The target was bis(5'-nucleosyl)-tetraphosphatase [asymmetrical] from Clostridiaceae.

Target sequence: MGIQFGQEREKSYGAVIINEKKEFLLIRHKNGGHWDFPKGHKEAGESSKETALREVLEETGLTVRLIEGFKEKSRYSPKPGVEKTVTFYLGFSMGEVQIQEEEILDFEYLTYDEAKARITFKESKSIIASAKQFIDTYLQSNED

Starting nanobody, numbered sequentially along its chain: EVQLVESGGGLVQAGGSLRLSCVASGIDLSKSIMAWYRQPPGNERDWVATIYKSIIKYADSVKGRFTVSRDNAKNTLYLQMNSLEPEDTATYYCWDVNNDIWGQGTLVTVSS

Modelled complex:
Amino acid sequence: MGIQFGQEREKSYGAVIINEKKEFLLIRHKNGGHWDFPKGHKEAGESSKETALREVLEETGLTVRLIEGFKEKSRYSPKPGVEKTVTFYLGFSMGEVQIQEEEILDFEYLTYDEAKARITFKESKSIIASAKQFIDTYLQSNED
Amino acid sequence: EVQLVESGGGLVQAGGSLRLSCVASGIDLSKSIMAWYRQPPGNERDWVATIYKSIIKYADSVKGRFTVSRDNAKNTLYLQMNSLEPEDTATYYCWDVNNDIWGQGTLVTVSS
């Protein structure tokens, strides 16, 4: 809810990804050199979840087992006249990282504190904080 | 209901070849992210390969020896395994990532 008349709207879908050691995956985008989560635009006929899974696969080579119940959005204006909303799911990574070198410079699995410090944008720092809280609650509920 | 059934496993000598099949029902596998995994005896499941439309990724341990393909008319995923080594001995599974459904697996034994 920050869109004004005449403002262009962009939507992307991605995922916060953790491994079995509860480390968060970040990637470094070639465009701008920022550290963030994998994400991208929907293709024709995709659901939001399908887009997130495909973008993760394309950018990182990973598949993700999504955790039900986490869906968080970030909103920001990348340039005047544009509002971008990114929807993030949360999941466990499967496979080996094989970055898409055409668009991605680097990757790293990081502890929560390290990942939060490494993330470039405040909006994505808020996303990882939500994901951390959700994961802590989720793991407590499933310890039995 | 989504079901995946693997077949084609068996005993083969080192250096040999096998082709595994994964027949899918209840989905159009050409539109799903599909993967092959393997579980060596007494070990965790290891990723082998992933396919989605034109995107194919392989674990480093199998690159150049294994090839994933699919036959959309038969709704079947294949894993062609060449230059097999004893370390390739495992139960091989196909996985529908979108639905989180695994097949029951097919055993491959590579003897030296």

All structures and effects on binding described here were computational predictions, not measurements.

The first variant changed tyrosine 52 to phenylalanine in the binder's CDR2, and its predicted affinity came out ahead of the starting design's. Tyr52 had rested against target Arg54 and Leu57, whereas Phe52 lay against Glu50, Leu53 and Arg54 of the same helix. Binder Thr50 also gained a hydrogen bond to target Thr63. Losing the hydroxyl may have let the ring settle more comfortably on the helix. This variant became the parent, the best design so far and the basis for further edits.

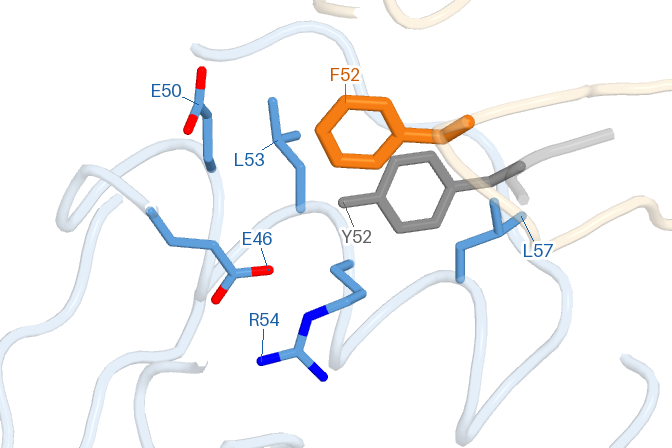
Tyrosine 52 (gray) to phenylalanine (orange), with target Glu46, Glu50, Leu53, Arg54 and Leu57 in blue. In every panel, a dashed line is a polar contact in that particular model; the description keeps to bonds found in a majority of the models.

Changing lysine 53 to arginine in CDR2 was predicted to make a looser binder than the parent. Lys53 had formed salt bridges with target Glu46 and Glu50, and arginine kept only the first. Binder Asn98 also lost its hydrogen bond to the backbone of target Leu66. The charge was unchanged, so the broader guanidinium group perhaps fitted this site less well.

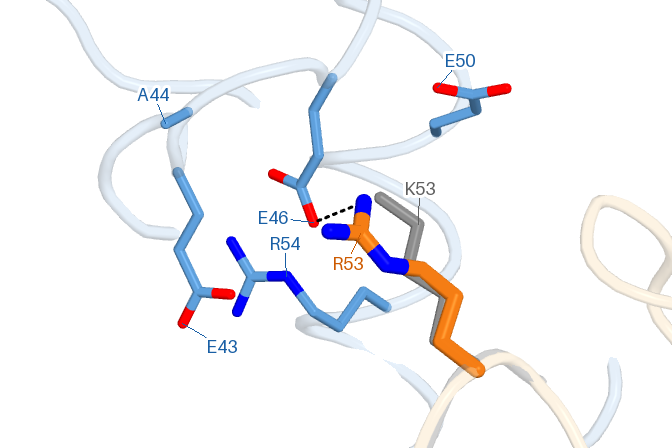
Lysine 53 to arginine, shown with target Glu43, Glu46, Glu50 and Arg54.

With asparagine 98 changed to phenylalanine in CDR3, the computed affinity rose. The hydrogen bond to the target's Leu66 backbone gave way to ring contacts with target Glu50 and Leu53. Binder Ile33 shifted onto target Leu53 and Leu57, and binder Tyr37 replaced Thr50 as the hydrogen-bond partner of target Thr63. Better coverage of the helix's nonpolar surface probably outweighed the lost bond. The edit joined Phe52 in the parent.

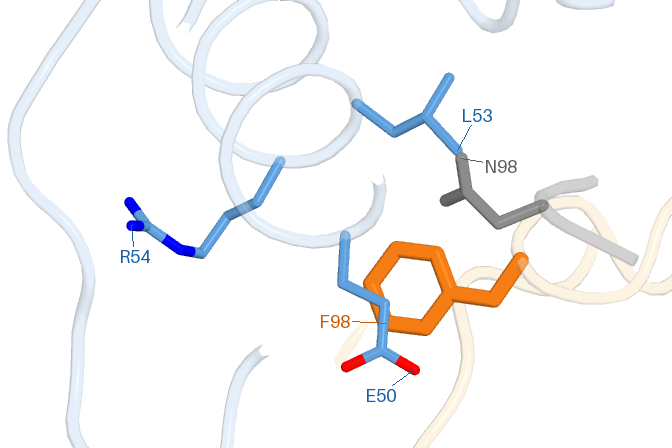
Asparagine 98 to phenylalanine, with the old binder laid onto the new pose beside target Glu50, Leu53 and Arg54.

Once lysine 53 was changed to glutamine, the modelled binder held the target more loosely. In this parent Lys53 had no stable partner on the target, and glutamine found none either. Elsewhere, binder Trp47 drew away from target Gln98, and binder Asp100 lost its close packing with target Arg65. Contacts at the edited position did not explain the decline.

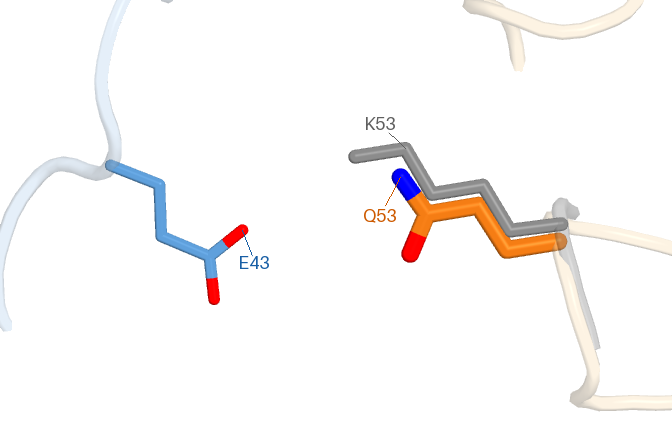
Lysine 53 to glutamine, shown with target Glu43.

When phenylalanine 52 was changed to glutamate, binding was expected to be much poorer. Glu52 still touched target Arg54, but it left target Leu57 and brought a negative charge near target Glu46 and Glu58. Repulsion from these acids probably compounded the loss of the ring.

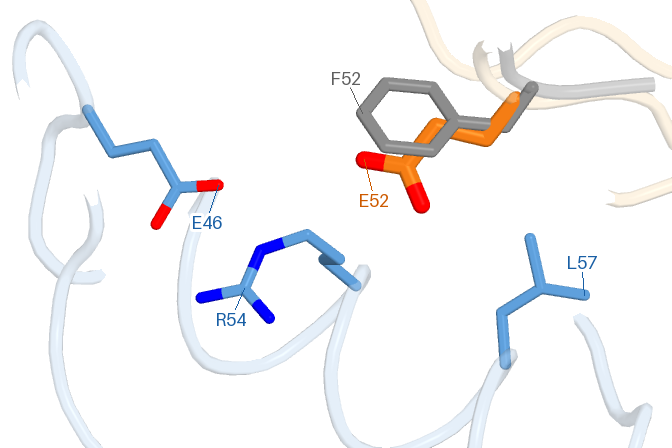
Phenylalanine 52 to glutamate, shown with target Glu46, Arg54 and Leu57.

The predicted affinity of the phenylalanine 52 to leucine variant came out far behind the parent's. Leucine reached the same target residues, Arg54 and Leu57, yet binder Ile33 lost target Leu57, binder Trp47 lost target Gln98, and the hydrogen bond from binder Tyr37 to target Thr63 broke. Hydrophobicity alone seemed insufficient here, and the flat ring may have helped to seat the surrounding interface.

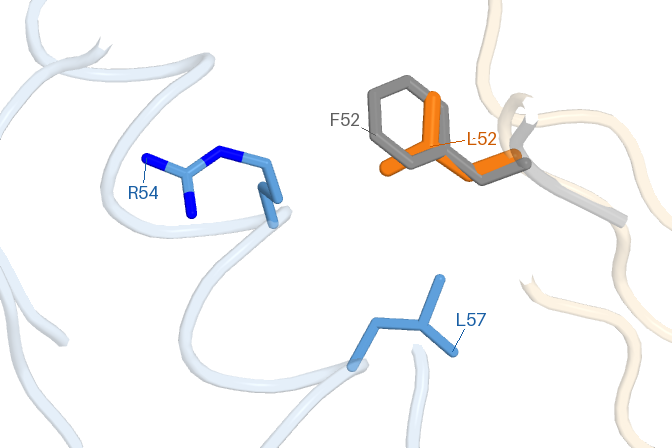
Phenylalanine 52 to leucine, beside target Arg54 and Leu57.

Changing aspartate 100 to valine in CDR3 made what was predicted to be a much looser binder. Asp100 had lain against Arg65, on a target strand, and formed a salt bridge with it. Valine, which has no charge to offer an arginine, made no lasting contact with the target. Loss of the ion pair was the likely cause.

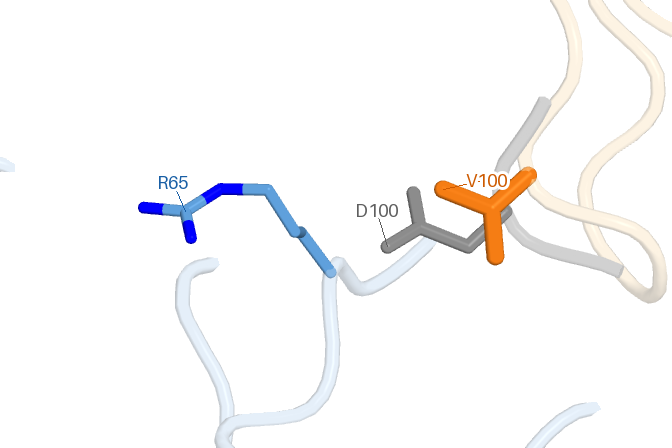
Aspartate 100 to valine, shown with target Arg65.

With tryptophan 95 changed to glutamate in CDR3, the computed affinity fell sharply. The indole had spread across target Thr63, Val64, Arg65 and Met94, whereas glutamate made only a salt bridge to Arg65. Binder Ile33 and Phe52 also lost touch with target Leu57. An ion pair apparently could not replace so broad a packing surface.

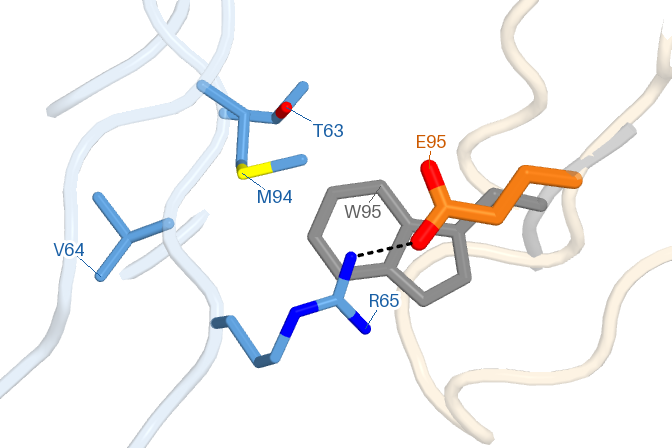
Tryptophan 95 to glutamate, shown with target Thr63, Val64, Arg65 and Met94.

Once isoleucine 55 was changed to histidine in CDR2, the binder was predicted to hold the target far more loosely. Ile55 had leaned on target Leu57 and Glu58, but histidine only grazed Glu58. The more polar imidazole was probably a poor cover for the leucine, and a new salt bridge from binder Lys53 to target Glu43 did not make up the difference.

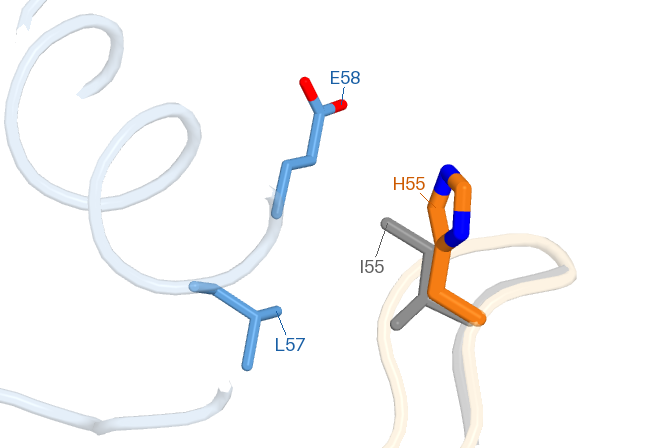
Isoleucine 55 to histidine, beside target Leu57 and Glu58.

When aspartate 100 was changed to asparagine, the expected binding was poorer. Asparagine is close to aspartate in size but neutral, and it kept neither the salt bridge nor the packing with target Arg65. Binder Glu44 also came near the like-charged target Glu20. Together with the valine result, this suggested that the charge at position 100 mattered, although a polar replacement cost less.

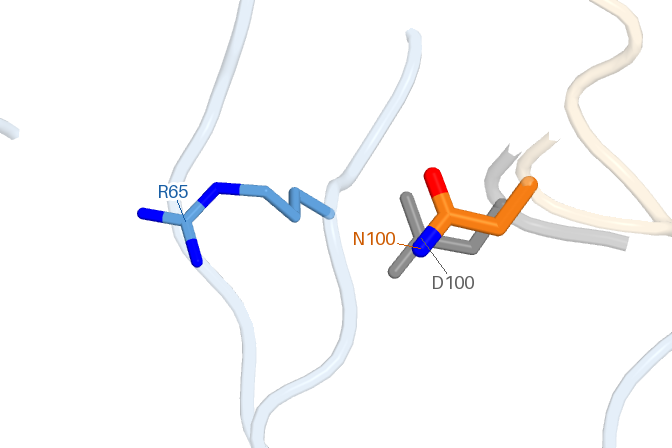
Aspartate 100 to asparagine, shown with target Arg65.

Set against the parent, the threonine 50 to tyrosine variant in CDR2 came out far behind in computed affinity. Tyrosine kept threonine's contacts with target Leu57 and Thr63 and extended to Gly61, but binder Ile55 lost its hold on target Leu57. The large ring may have crowded a site better suited to a small residue.

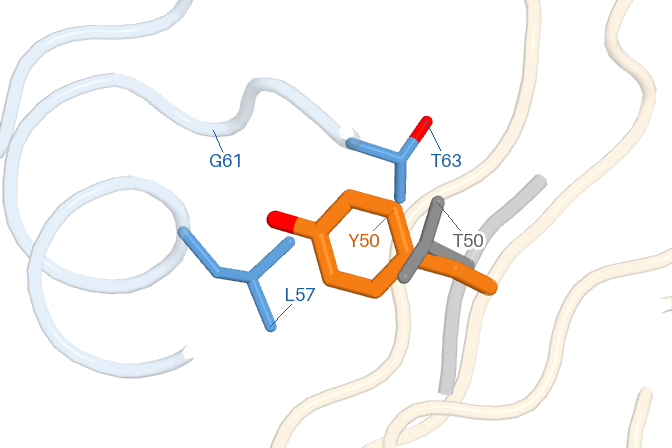
Threonine 50 to tyrosine, shown with target Leu57, Gly61 and Thr63.

Changing valine 97 to isoleucine in CDR3 was predicted to yield a much looser binder. Both side chains touched target Leu53 and Thr63, and the only contact change elsewhere was an added salt bridge from binder Lys53 to target Glu43. The contacts left the penalty unexplained, though there may have been no room for an extra carbon.

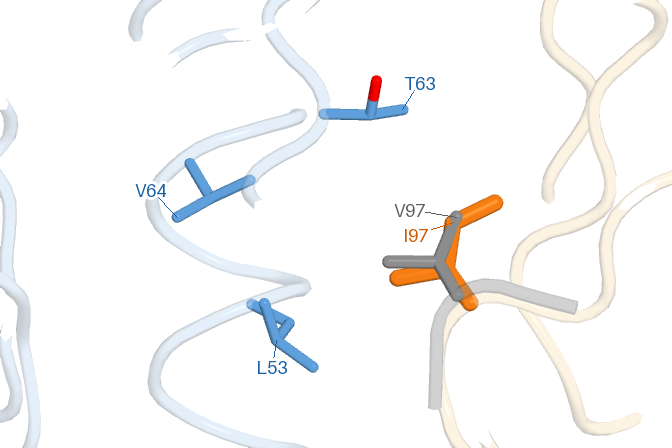
Valine 97 to isoleucine, beside target Leu53, Thr63 and Val64.

With isoleucine 33 changed to tryptophan in CDR1, the modelled affinity dropped steeply. Ile33 had nestled against target Leu53 and Leu57, whereas the variant could not be placed reliably on the target. The indole was plausibly too bulky for this patch, but no dependable structure was available to confirm it.

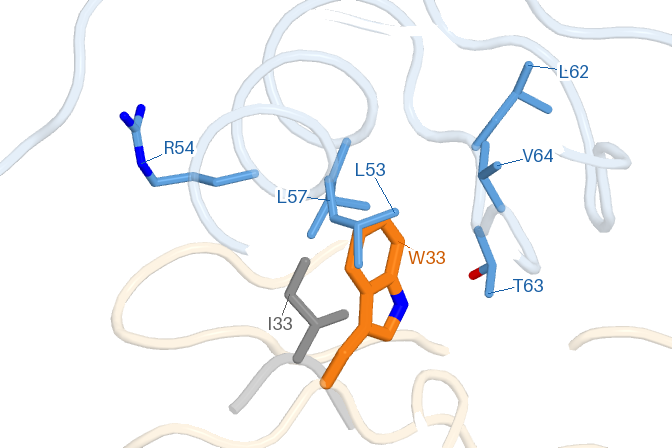
Isoleucine 33 to tryptophan, shown with target residues including Leu53, Arg54, Leu57 and Thr63.

Once lysine 57 was changed to leucine in CDR2, the binder was predicted to bind more tightly. Lysine had only brushed target Gly61 and Gln98, while leucine settled against Gly61, although binder Ile55 lost contact with target Glu58. Glycine leaves its backbone accessible, and a nonpolar side chain may have covered this loop better than a flexible, charged one. The edit was carried into the parent alongside Phe52 and Phe98.

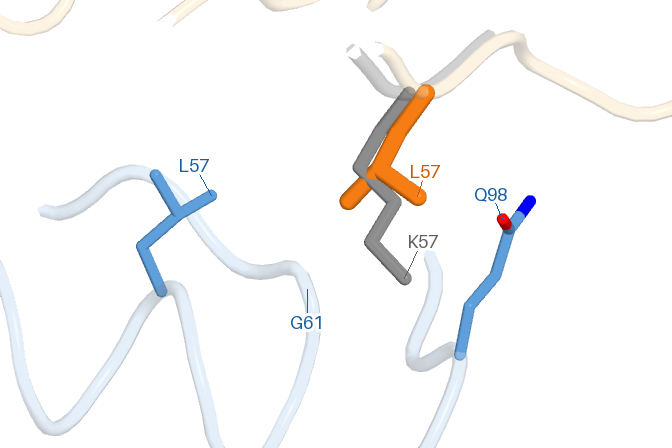
Binder lysine 57 to leucine, shown with target Leu57, Gly61 and Gln98.

When phenylalanine 52 was changed to valine, binding was expected to be far poorer. The ring had lain across target Arg54 and Leu57, and without it no trustworthy binding arrangement emerged. A short, branched side chain probably could not span that stretch of helix, in keeping with the preference for a ring suggested by the leucine and glutamate variants.

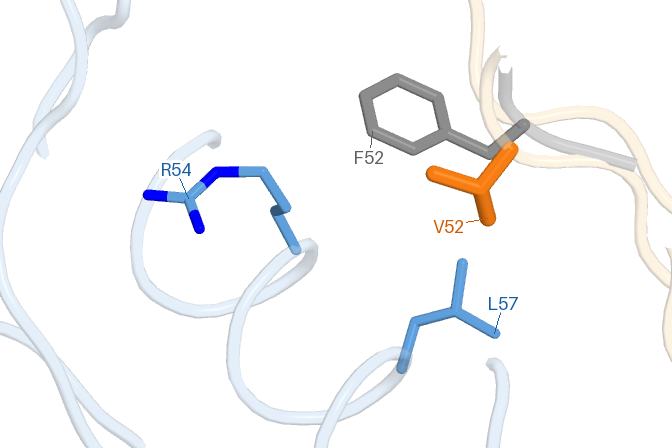
Phenylalanine 52 to valine, with the variant laid onto the parent's pose beside target Arg54 and Leu57.

The variant changing the binder's leucine 57 to isoleucine came out far behind the parent in predicted affinity. Isoleucine still met target Gly61, but binder Trp47 lost target Gln98, binder Ile55 lost target Leu57, and binder Trp95 exchanged target Val64 for Met94. Because the two side chains are isomers, shape was the likely cause: branching next to the backbone may have disturbed the neighbouring residues.

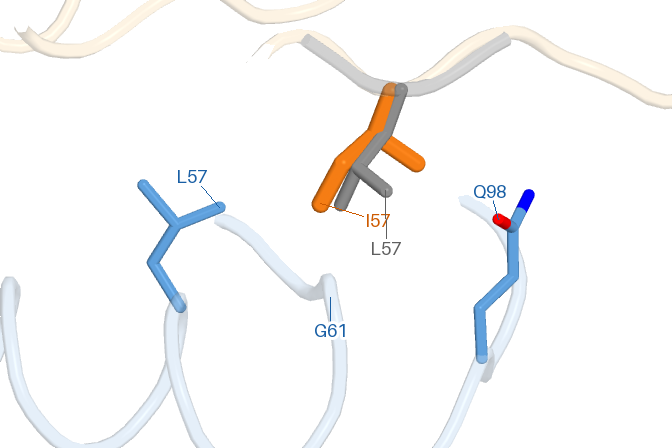
Binder leucine 57 to isoleucine, shown with target Leu57, Gly61 and Gln98.

The best design combined tyrosine 52 to phenylalanine, asparagine 98 to phenylalanine and lysine 57 to leucine. It was predicted to bind far better than the starting nanobody, and its interface was modelled with confidence.

Final sequence: EVQLVESGGGLVQAGGSLRLSCVASGIDLSKSIMAWYRQPPGNERDWVATIFKSIILYADSVKGRFTVSRDNAKNTLYLQMNSLEPEDTATYYCWDVFNDIWGQGTLVTVSS

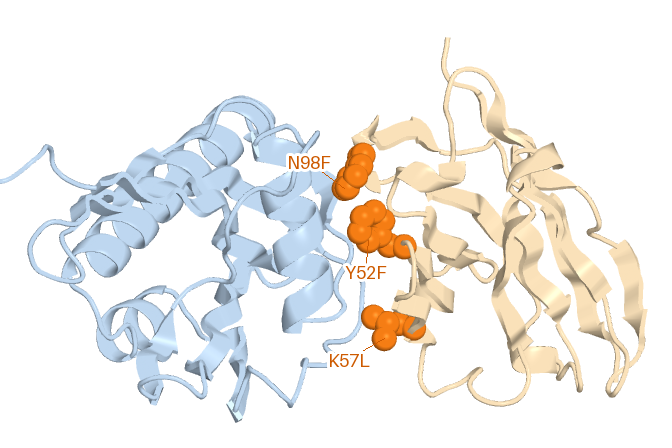
The final complex, with the target in pale blue, the binder in pale orange and the side chains that differ from the start as orange spheres.

The predictions favored a binder that covered the target helix around Leu53, Arg54 and Leu57 with closely fitted, mostly nonpolar side chains: phenylalanine at 52 and 98, isoleucine at 33 and 55, and the compact Thr50 and Val97. Beside the helix, they favored leucine at binder position 57 against target Gly61, a broad tryptophan at 95 over target Thr63 to Arg65, and aspartate at 100 next to target Arg65, although that pair showed packing without a salt bridge in the final model. The binder's framework residues Tyr37, Trp47 and Trp102, with backbone hydrogen bonds involving its Tyr58 and Asp60, engaged the target loop from Met94 to Gln98, but their preferences went untested.

The predictions disfavored added bulk at binder positions 33, 50 and 97, loss of the ring at 52 or 95, histidine at 55, a neutral residue at 100, and arginine or glutamine in place of Lys53. New salt bridges did not rescue variants that lost packing. Even conservative exchanges to isoleucine at 57 and 97 carried large predicted costs, suggesting that this surface called for a particular shape as well as nonpolar character.